User: What chemical problem does this site on the acetyl-CoA carboxylase alpha subunit pose for a 75-residue minibinder?

Target: MAQFEPGHLHIQRAALQPNDFSYDINLHYEVLHDASRGKYVHFNVEGHINDKPFKDEFDLDKNEWYNFASSADHIARRNGLPTTSVLSLSMHSHYDACFEDIRDRIGAQSGDAVSAEHLDPHG

Starting binder: MSEKKIKGLARLYVTLLLHDPELLKKTVKDFVEYYLSDEEDRKYFKEGYDEVIEPIKPTLEELEKEAKKLKKKNN

Here is the predicted structure of the unmutated complex.
């Protein structure tokens, strides 16, 4: 009940039992560059849980994203989760793909230091 | 961080863990204390979390009752 494509993670669930709940949530993200802020991730999180809608839009710069993702992974590990990917959750292949995509986009766009080092003209 | 951004992060955290609501409930307090150092930020995160999980509180209460029937008494 998760679908991933670059820039978009969609999670959805129907309530199947009396003590269950439903959701339909879309996470959109884009890695952007701002002269004053540098690289950042722009998030749109919108959907509903049961029949209550929500919509959020916010930015995380490179360090803020890393701190958020690594903190979530750390806490999951401390609570006895066996997997150690960025967020090792029960549908982790889709979440891993999402976090890998964000990480790759941050690295590619902020590659000025990496570009200078790795794009050496004689290399 | 702004109150709006912290509440957005709370909803992002829920979005990422909503498929496992027992894990979500188990981890959120530790995550808040580990991830955020400022007490005002922790307050805003908890507020955003409580707001977004409000629709599922009856479901969480039912799950807690079932767990307590197996291990502990519940009133």
């Amino acid at each position: 009940m998760a679908q991933f494509e670059p820039g978009h993670l969609h999670i959805q669930r129907a309530a199947l039992q009396p003590n269950d709940f439903s959701y339909d949530i879309n996470l959109h993200y884009e890695v952007l560059h701002d002269a004053s802020r540098g690289k950042y991730v722009h998030f749109n999180v919108e959907g509903h849980i049961n029949d209550k809608p929500f919509k959020d839009e916010f930015d995380l710069d490179k360090n803020e994203w890393y701190n958020f993702a690594s903190s979530a992974d750390h806490i999951a590990r401390r609570n006895g989760l066996p997997t150690t990917s960025v967020l090792s959750l029960s549908m982790h292949s889709h979440y891993d793909a999402c976090f890998e995509d964000i990480r790759d986009r941050i690295g590619a766009q902020s590659g000025d230091a990496v570009s200078a080092e790795h794009l050496d003209p004689h290399g | 961080m702004s109150e709006k951004k912290i509440k957005g992060l709370a909803r992002l955290y829920v979005t990422l863990l909503l498929h496992d609501p027992e894990l979500l409930k188990k981890t959120v307090k530790d995550f808040v204390e580990y991830y955020l150092s400022d007490e005002e930020d922790r307050k805003y995160f908890k507020e955003g979390y409580d707001e977004v999980i409000e629709p599922i509180k009856p479901t969480l209460e039912e799950l807690e009752k079932e767990a307590k029937k197996l291990k502990k008494k519940n009133n």

Model: The binder has to cover aromatic and aliphatic side chains spread across the target's strands and helices, while accommodating the charged and polar groups around them. All structures and binding outcomes here are computer predictions, not measurements. Each variant is compared with the baseline, the best design so far.

User: The first variant combines Met1Tyr, Asp30Thr and Ile56Leu. The binder's Met1 grazes target Glu64, Asp30 rests on target Ile75, and Ile56 on target Phe21. Is the predicted effect on affinity positive, negative or null?

Model: Negative, so the starting design stays. Tyr1 packs on Glu64, Thr30 keeps Ile75, and Leu56 adds target Ile49. However, binder Lys5 loses its hydrogen bond to the target's Asp59 backbone, and binder Leu9 and Phe31 lose target Phe58 and Phe68, respectively. Those losses may outweigh the gains, but no single change can be blamed.

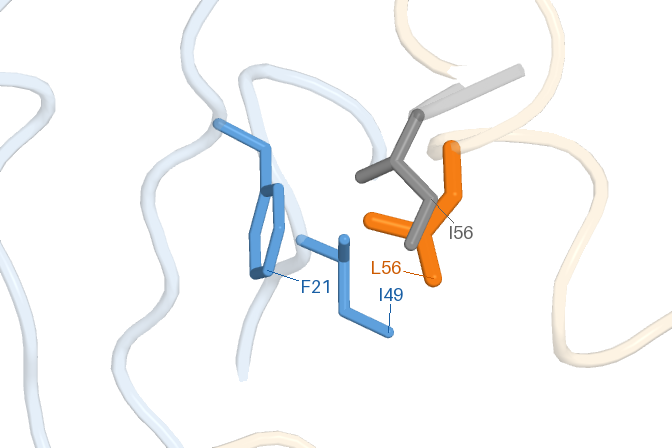
Ile56Leu beside target Phe21 and Ile49, with the old side chain gray, the new one orange and target residues blue. Dashes in these pictures mark polar contacts in a single prediction; some don't hold up in repeat predictions, and the text doesn't count them.

User: Gly8, in the binder's first helix, only brushes target Asp56 and Phe58. Would Gly8Lys be expected to bind less well than the baseline?

Model: No, it is predicted to bind better, and it becomes the baseline. Lys8 packs against both residues and hydrogen-bonds to the target's Glu57 backbone. Its long side chain probably fills space that glycine leaves empty, placing an amine by an acidic strand.

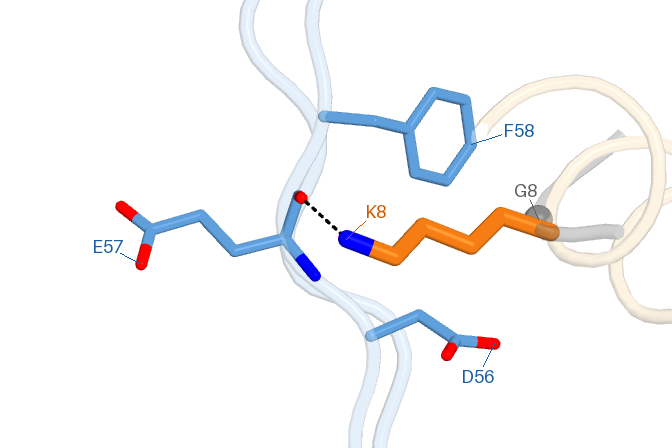
Gly8Lys with target Asp56, Glu57 and Phe58.

User: Glu62, in the binder's fourth helix, has no stable contact in this baseline. If I'm considering ordering Glu62Lys, is its predicted binding better or worse?

Model: Neither, it's about the same, and the baseline stands. Lys62 only skims target Asn19, so reversing the charge seems to matter little.

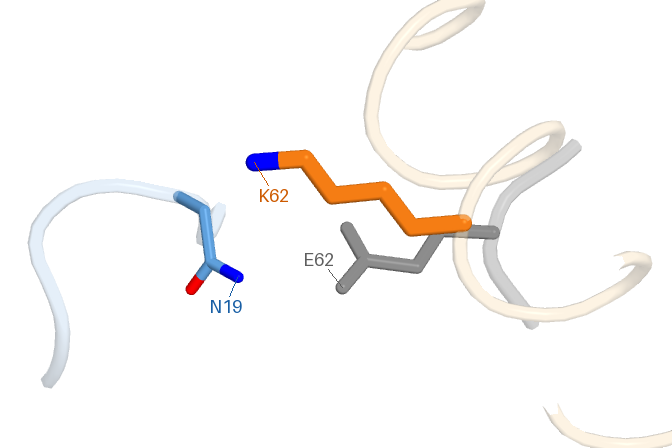
Glu62Lys near target Asn19.

User: The binder's Leu16, in the first helix, sits against target Tyr95 and Phe99. If Leu16Lys were the only difference, would modelled binding remain the same?

Model: No, it would fall sharply, so Leu16 stays. The variant has no reliable pose from which to read contacts. A likely cause is the cost of stripping water from a charge to bury it among aromatic rings.

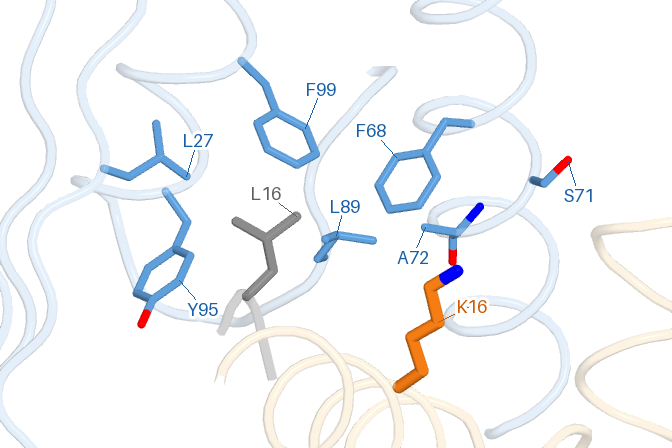
Leu16Lys laid onto the earlier design's pose, among target residues including Phe68, Tyr95 and Phe99.

User: Glu62His replaces the binder glutamate that lacks a regular partner. Is predicted binding stronger or weaker?

Model: Neither, about equal, so it isn't adopted. His62 and binder Thr59 both come to rest on target Asn19, but touching this polar loop apparently adds little.

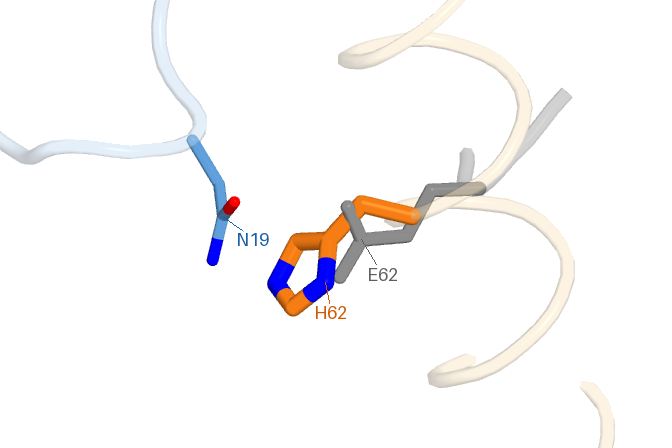
Glu62His near target Asn19.

User: Does Glu62Leu, at that same unengaged position, weaken or strengthen the binder's modelled grip?

Model: Neither, the modelled grip is essentially unchanged, and Glu62 remains. Leu62 hardly reaches target Asn19. Acidic, basic, aromatic and aliphatic side chains all fare alike, suggesting a peripheral position.

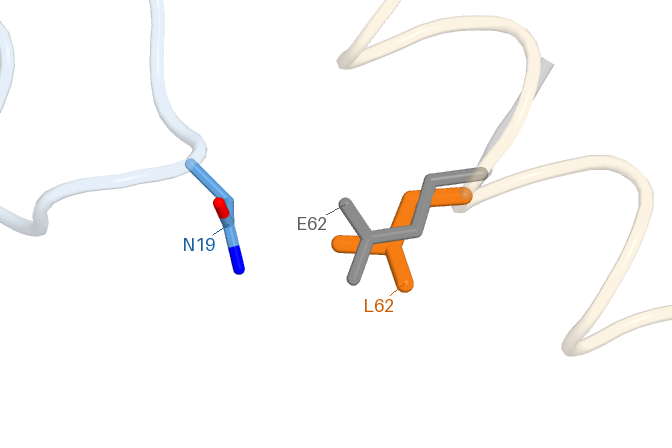
Glu62Leu near target Asn19.

User: Leu16Glu puts an acid where the binder's leucine meets target Tyr95 and Phe99. Is the computed effect on affinity positive, negative or null?

Model: Strongly negative, and the baseline is kept. Again the complex cannot be placed with confidence. Since both signs of charge fare badly, this pocket probably needs a nonpolar occupant.

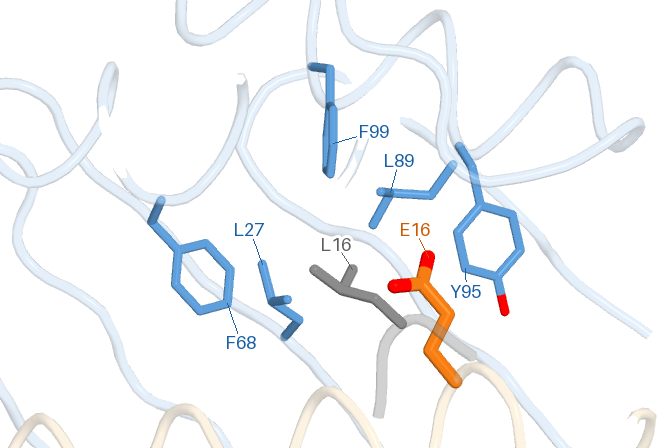
Leu16Glu laid onto the earlier design's pose, among target residues including Leu27, Tyr95 and Phe99.

User: Phe31, in the binder's second helix, lies across target Phe68, Ser71, Ala72 and Ile75. Would Phe31Ile be predicted to bind less well?

Model: Yes, much less well, so Phe31 stays. Ile31 keeps Ser71 and Ile75 but misses Phe68 and Ala72. Binder Leu12 also loses Phe68, despite gaining target Phe43. A short, branched side chain seems unable to replace the ring's broad face, even though both are hydrophobic.

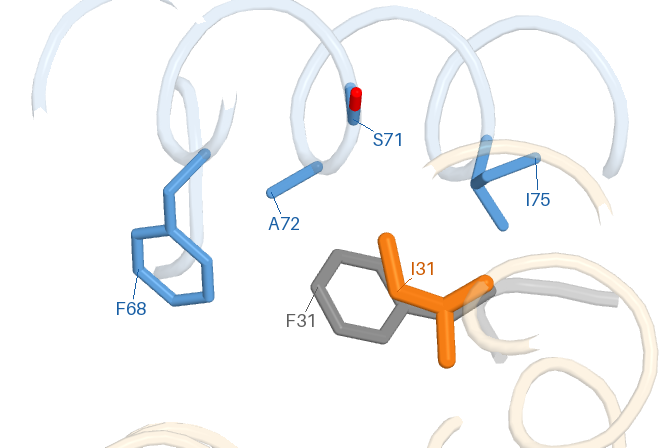
Phe31Ile against target Phe68, Ser71, Ala72 and Ile75.

User: Leu18 ends the binder's first helix, against target Phe21, Tyr23 and Ile49. Before I order Leu18Phe, is it expected to bind better or worse?

Model: Worse; predicted binding drops, and leucine is retained. Phe18 keeps those partners and adds target Ile11 and Ile25, but backbone hydrogen bonds disappear between binder Glu51 and target Lys52, and between binder Pro55 and target Asn50. The larger ring may nudge that part of the binder out of place.

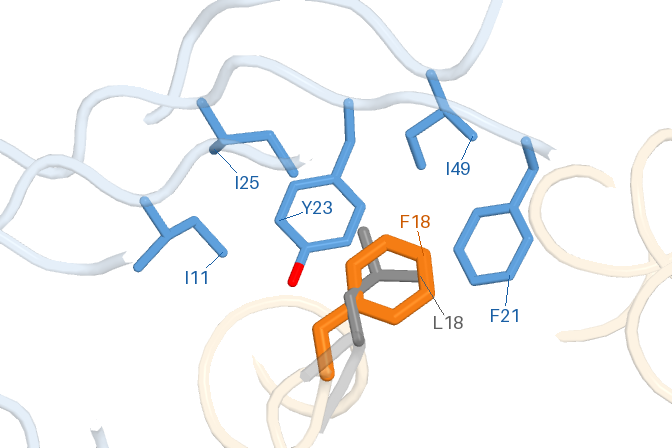
Leu18Phe among target Ile11, Phe21, Tyr23, Ile25 and Ile49.

User: Glu51, in the binder's third helix, makes that backbone hydrogen bond to target Lys52. With Glu51Asp alone, would predicted binding remain the same?

Model: Yes, about the same, so the baseline holds. Asp51 keeps the bond and adds a salt bridge to Lys52, while binder His19 loses a hydrogen bond to target Tyr95 and binder Leu23 leaves target Leu81. These may cancel, and salt bridges exposed to water often contribute little.

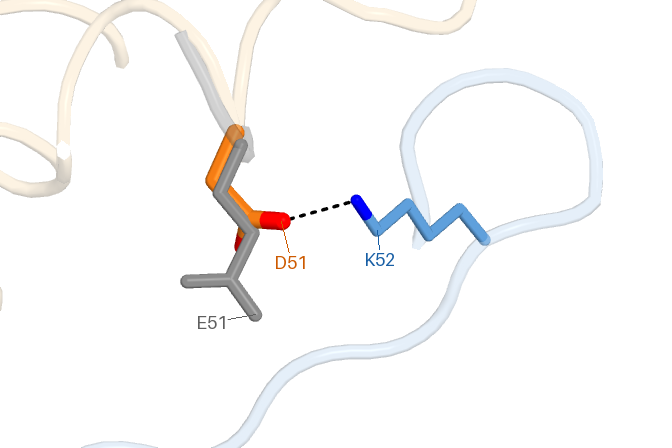
Glu51Asp beside target Lys52.

User: Now take Thr15Ser, Thr27Ile and Tyr35Phe together. Binder Thr15 lightly touches target Ile11, Ile25, Val45, Phe54 and Tyr95. In the second helix, Thr27 meets target Ile75 and Asn79, and Tyr35 meets target Asn67, Phe68 and Ser71. Is modelled binding stronger or weaker?

Model: Stronger, and all three changes enter the baseline. Ser15 grazes Ile11, Ile25 and Phe54, Ile27 keeps only Asn79, and Phe35 retains tyrosine's partners. Nearby, binder Leu12 trades target Phe68 for Phe43, and binder Tyr13 gains target Ala72. The helices may settle more snugly, but the contacts give no clear explanation, and credit can't be divided among the changes.

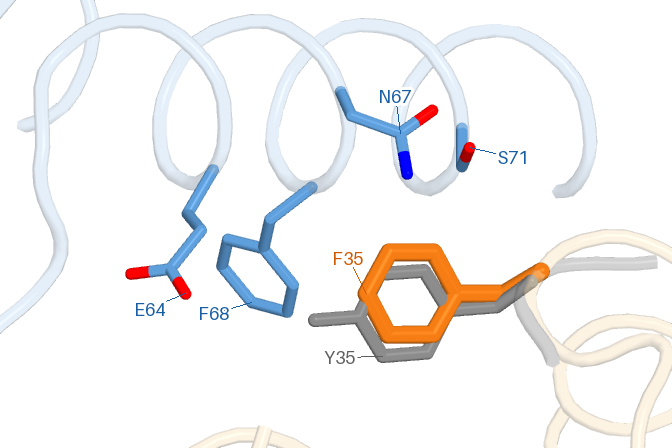
Tyr35Phe with target Glu64, Asn67, Phe68 and Ser71.

User: Binder Phe31 still covers target Phe68, Ser71, Ala72 and Ile75. Does Phe31Trp weaken or strengthen the predicted grip?

Model: It weakens it, so the change is dropped. Trp31 keeps the same partners, but binder Tyr34 loses target Ser71 and Ile75, and Ile27 loses target Asn79. A new salt bridge from binder Asp30 to target Arg78 doesn't appear to compensate. The bulkier ring probably displaces its neighbors.

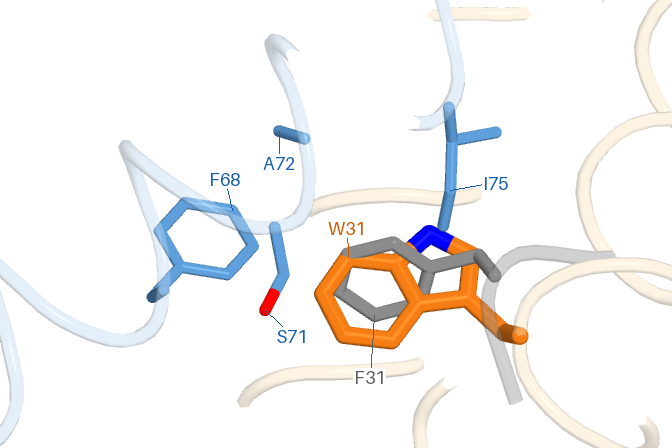
Phe31Trp against target Phe68, Ser71, Ala72 and Ile75.

User: Asp20, in the loop after the binder's first helix, makes no lasting target contact. Is the predicted effect of Asp20His positive, negative or null?

Model: Null, leaving the baseline as it is. His20 packs on target Leu81, but this contact may be too peripheral to matter.

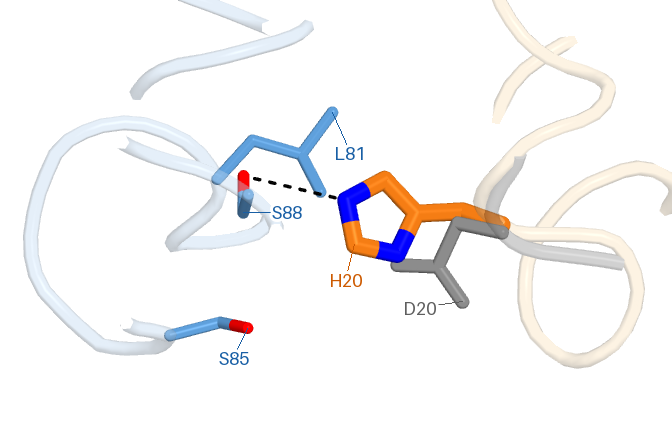
Asp20His near target Leu81, Ser85 and Ser88.

User: Consider Leu12Met, Val52Leu and Leu63Tyr together. Binder Leu12 nestles among target Leu27, Phe43, Val45 and Phe58, Val52 touches target Ile49, and Leu63 has no consistent partner. Would this variant be expected to bind less well?

Model: No, about as well, and none of it is carried forward. Met12 adds target Phe68, Leu52 adds target Phe54, and Tyr63 packs on target Phe21 while hydrogen-bonding to target Asp20. More contact brings no predicted gain, though opposing effects could be hidden in the combination.

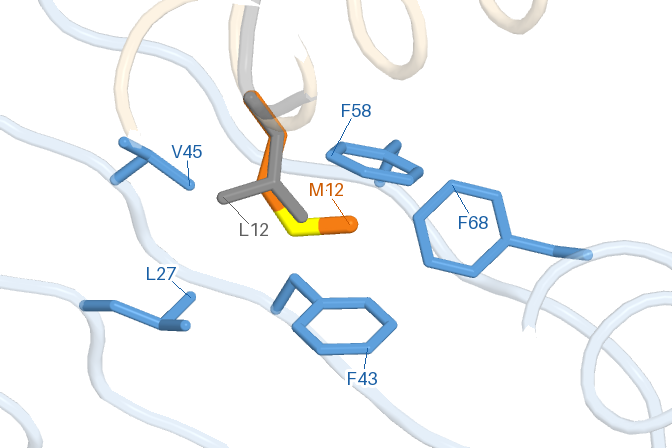
Leu12Met among target Leu27, Phe43, Val45, Phe58 and Phe68.

User: Phe31Leu replaces the binder ring spanning target Phe68, Ser71, Ala72 and Ile75. As a candidate to order, is it predicted to bind better or worse?

Model: Worse, so Phe31 remains. Leu31 holds the other partners but loses Phe68, and binder Tyr13 slips off Ala72. With isoleucine and leucine falling short of Phe68 and tryptophan apparently crowding its neighbors, phenylalanine seems to have the best-matched size and shape.

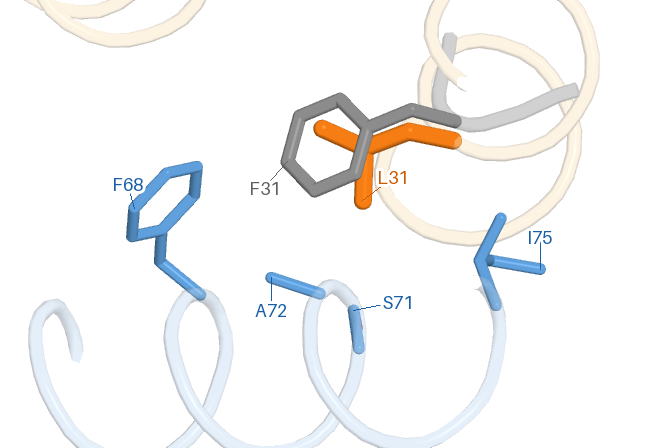
Phe31Leu against target Phe68, Ser71, Ala72 and Ile75.

User: In the current baseline, binder Glu51 is only loosely in touch with target Lys52. If Glu51Ser were the sole difference, would computed binding remain the same?

Model: No, it would decrease, and Glu51 is kept. Ser51 has no persistent target contact. So small a loss hardly explains the result, although aspartate's earlier tolerance suggests that a negative charge near Lys52 helps.

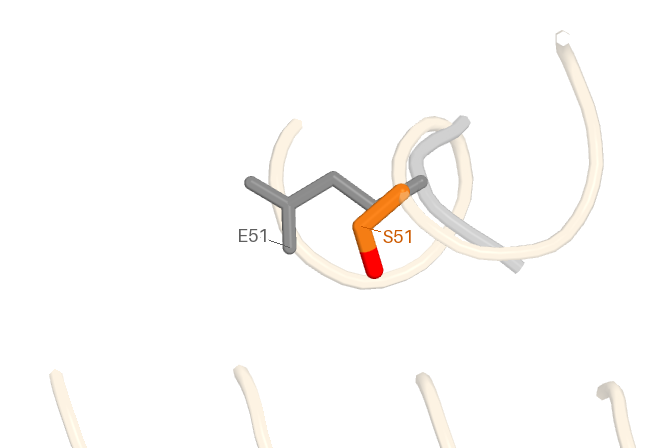
Glu51Ser with the old binder laid onto the new pose, and no target residue close enough to be drawn.

User: Binder Lys8 packs on target Asp56 and Phe58 and bonds to the Glu57 backbone. With Lys8Gly, is predicted binding stronger or weaker?

Model: Much weaker, so Lys8 stays. Gly8 scarcely meets Asp56 and Phe58, the Glu57 bond is gone, and binder Lys5 loses its bond to the target's Asp59 backbone. Lysine probably secures the helix to this strand, and glycine's flexibility may also destabilize the helix.

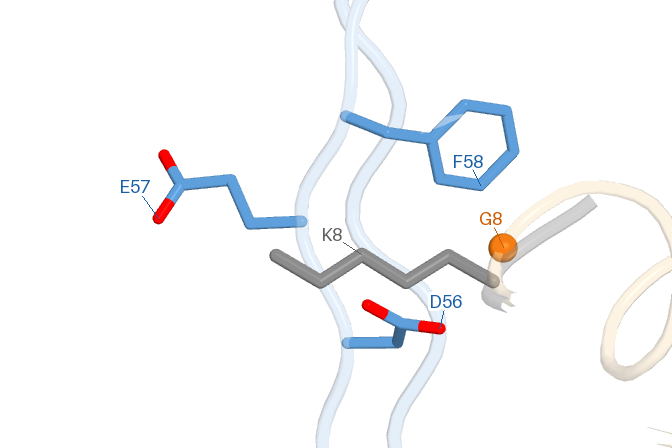
Lys8Gly with target Asp56, Glu57 and Phe58.

User: Which design is best overall?

Model: The one carrying Gly8Lys, Thr15Ser, Thr27Ile and Tyr35Phe. It is predicted to bind far better than the starting design, with a confidently modelled interface.

Final binder: MSEKKIKKLARLYVSLLLHDPELLKKIVKDFVEYFLSDEEDRKYFKEGYDEVIEPIKPTLEELEKEAKKLKKKNN

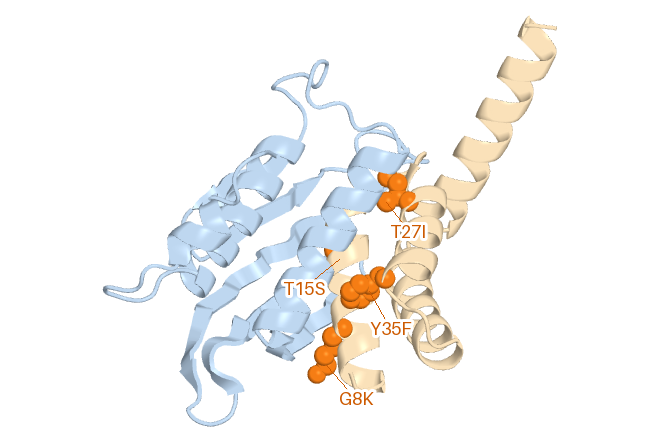
The whole final complex, with the target pale blue, the binder pale orange and side chains that differ from the start as orange spheres.

User: What does this target want from a binder?

Model: The predictions favor a closely fitted hydrophobic center with polar attachments at its edge. On the binder, that means leucine at 16 against target Tyr95 and Phe99, phenylalanine at 31 across target Phe68 through Ile75, and lysine at 8 along target Asp56 to Phe58. Binder Leu9 and Leu12 cover the target's nonpolar strand residues, while Lys5 and Arg11 pair with target Glu64 and Asp56. Ser15, Ile27 and Phe35 are favored as a set, as is an acid at 51 on its own, though more tentatively.

The predictions argue against charge at 16, glycine at 8, aliphatic side chains or tryptophan at 31, phenylalanine at 18 and serine at 51. Binder positions 20 and 62 tolerate the changes tried, but extra contacts there bring no predicted benefit.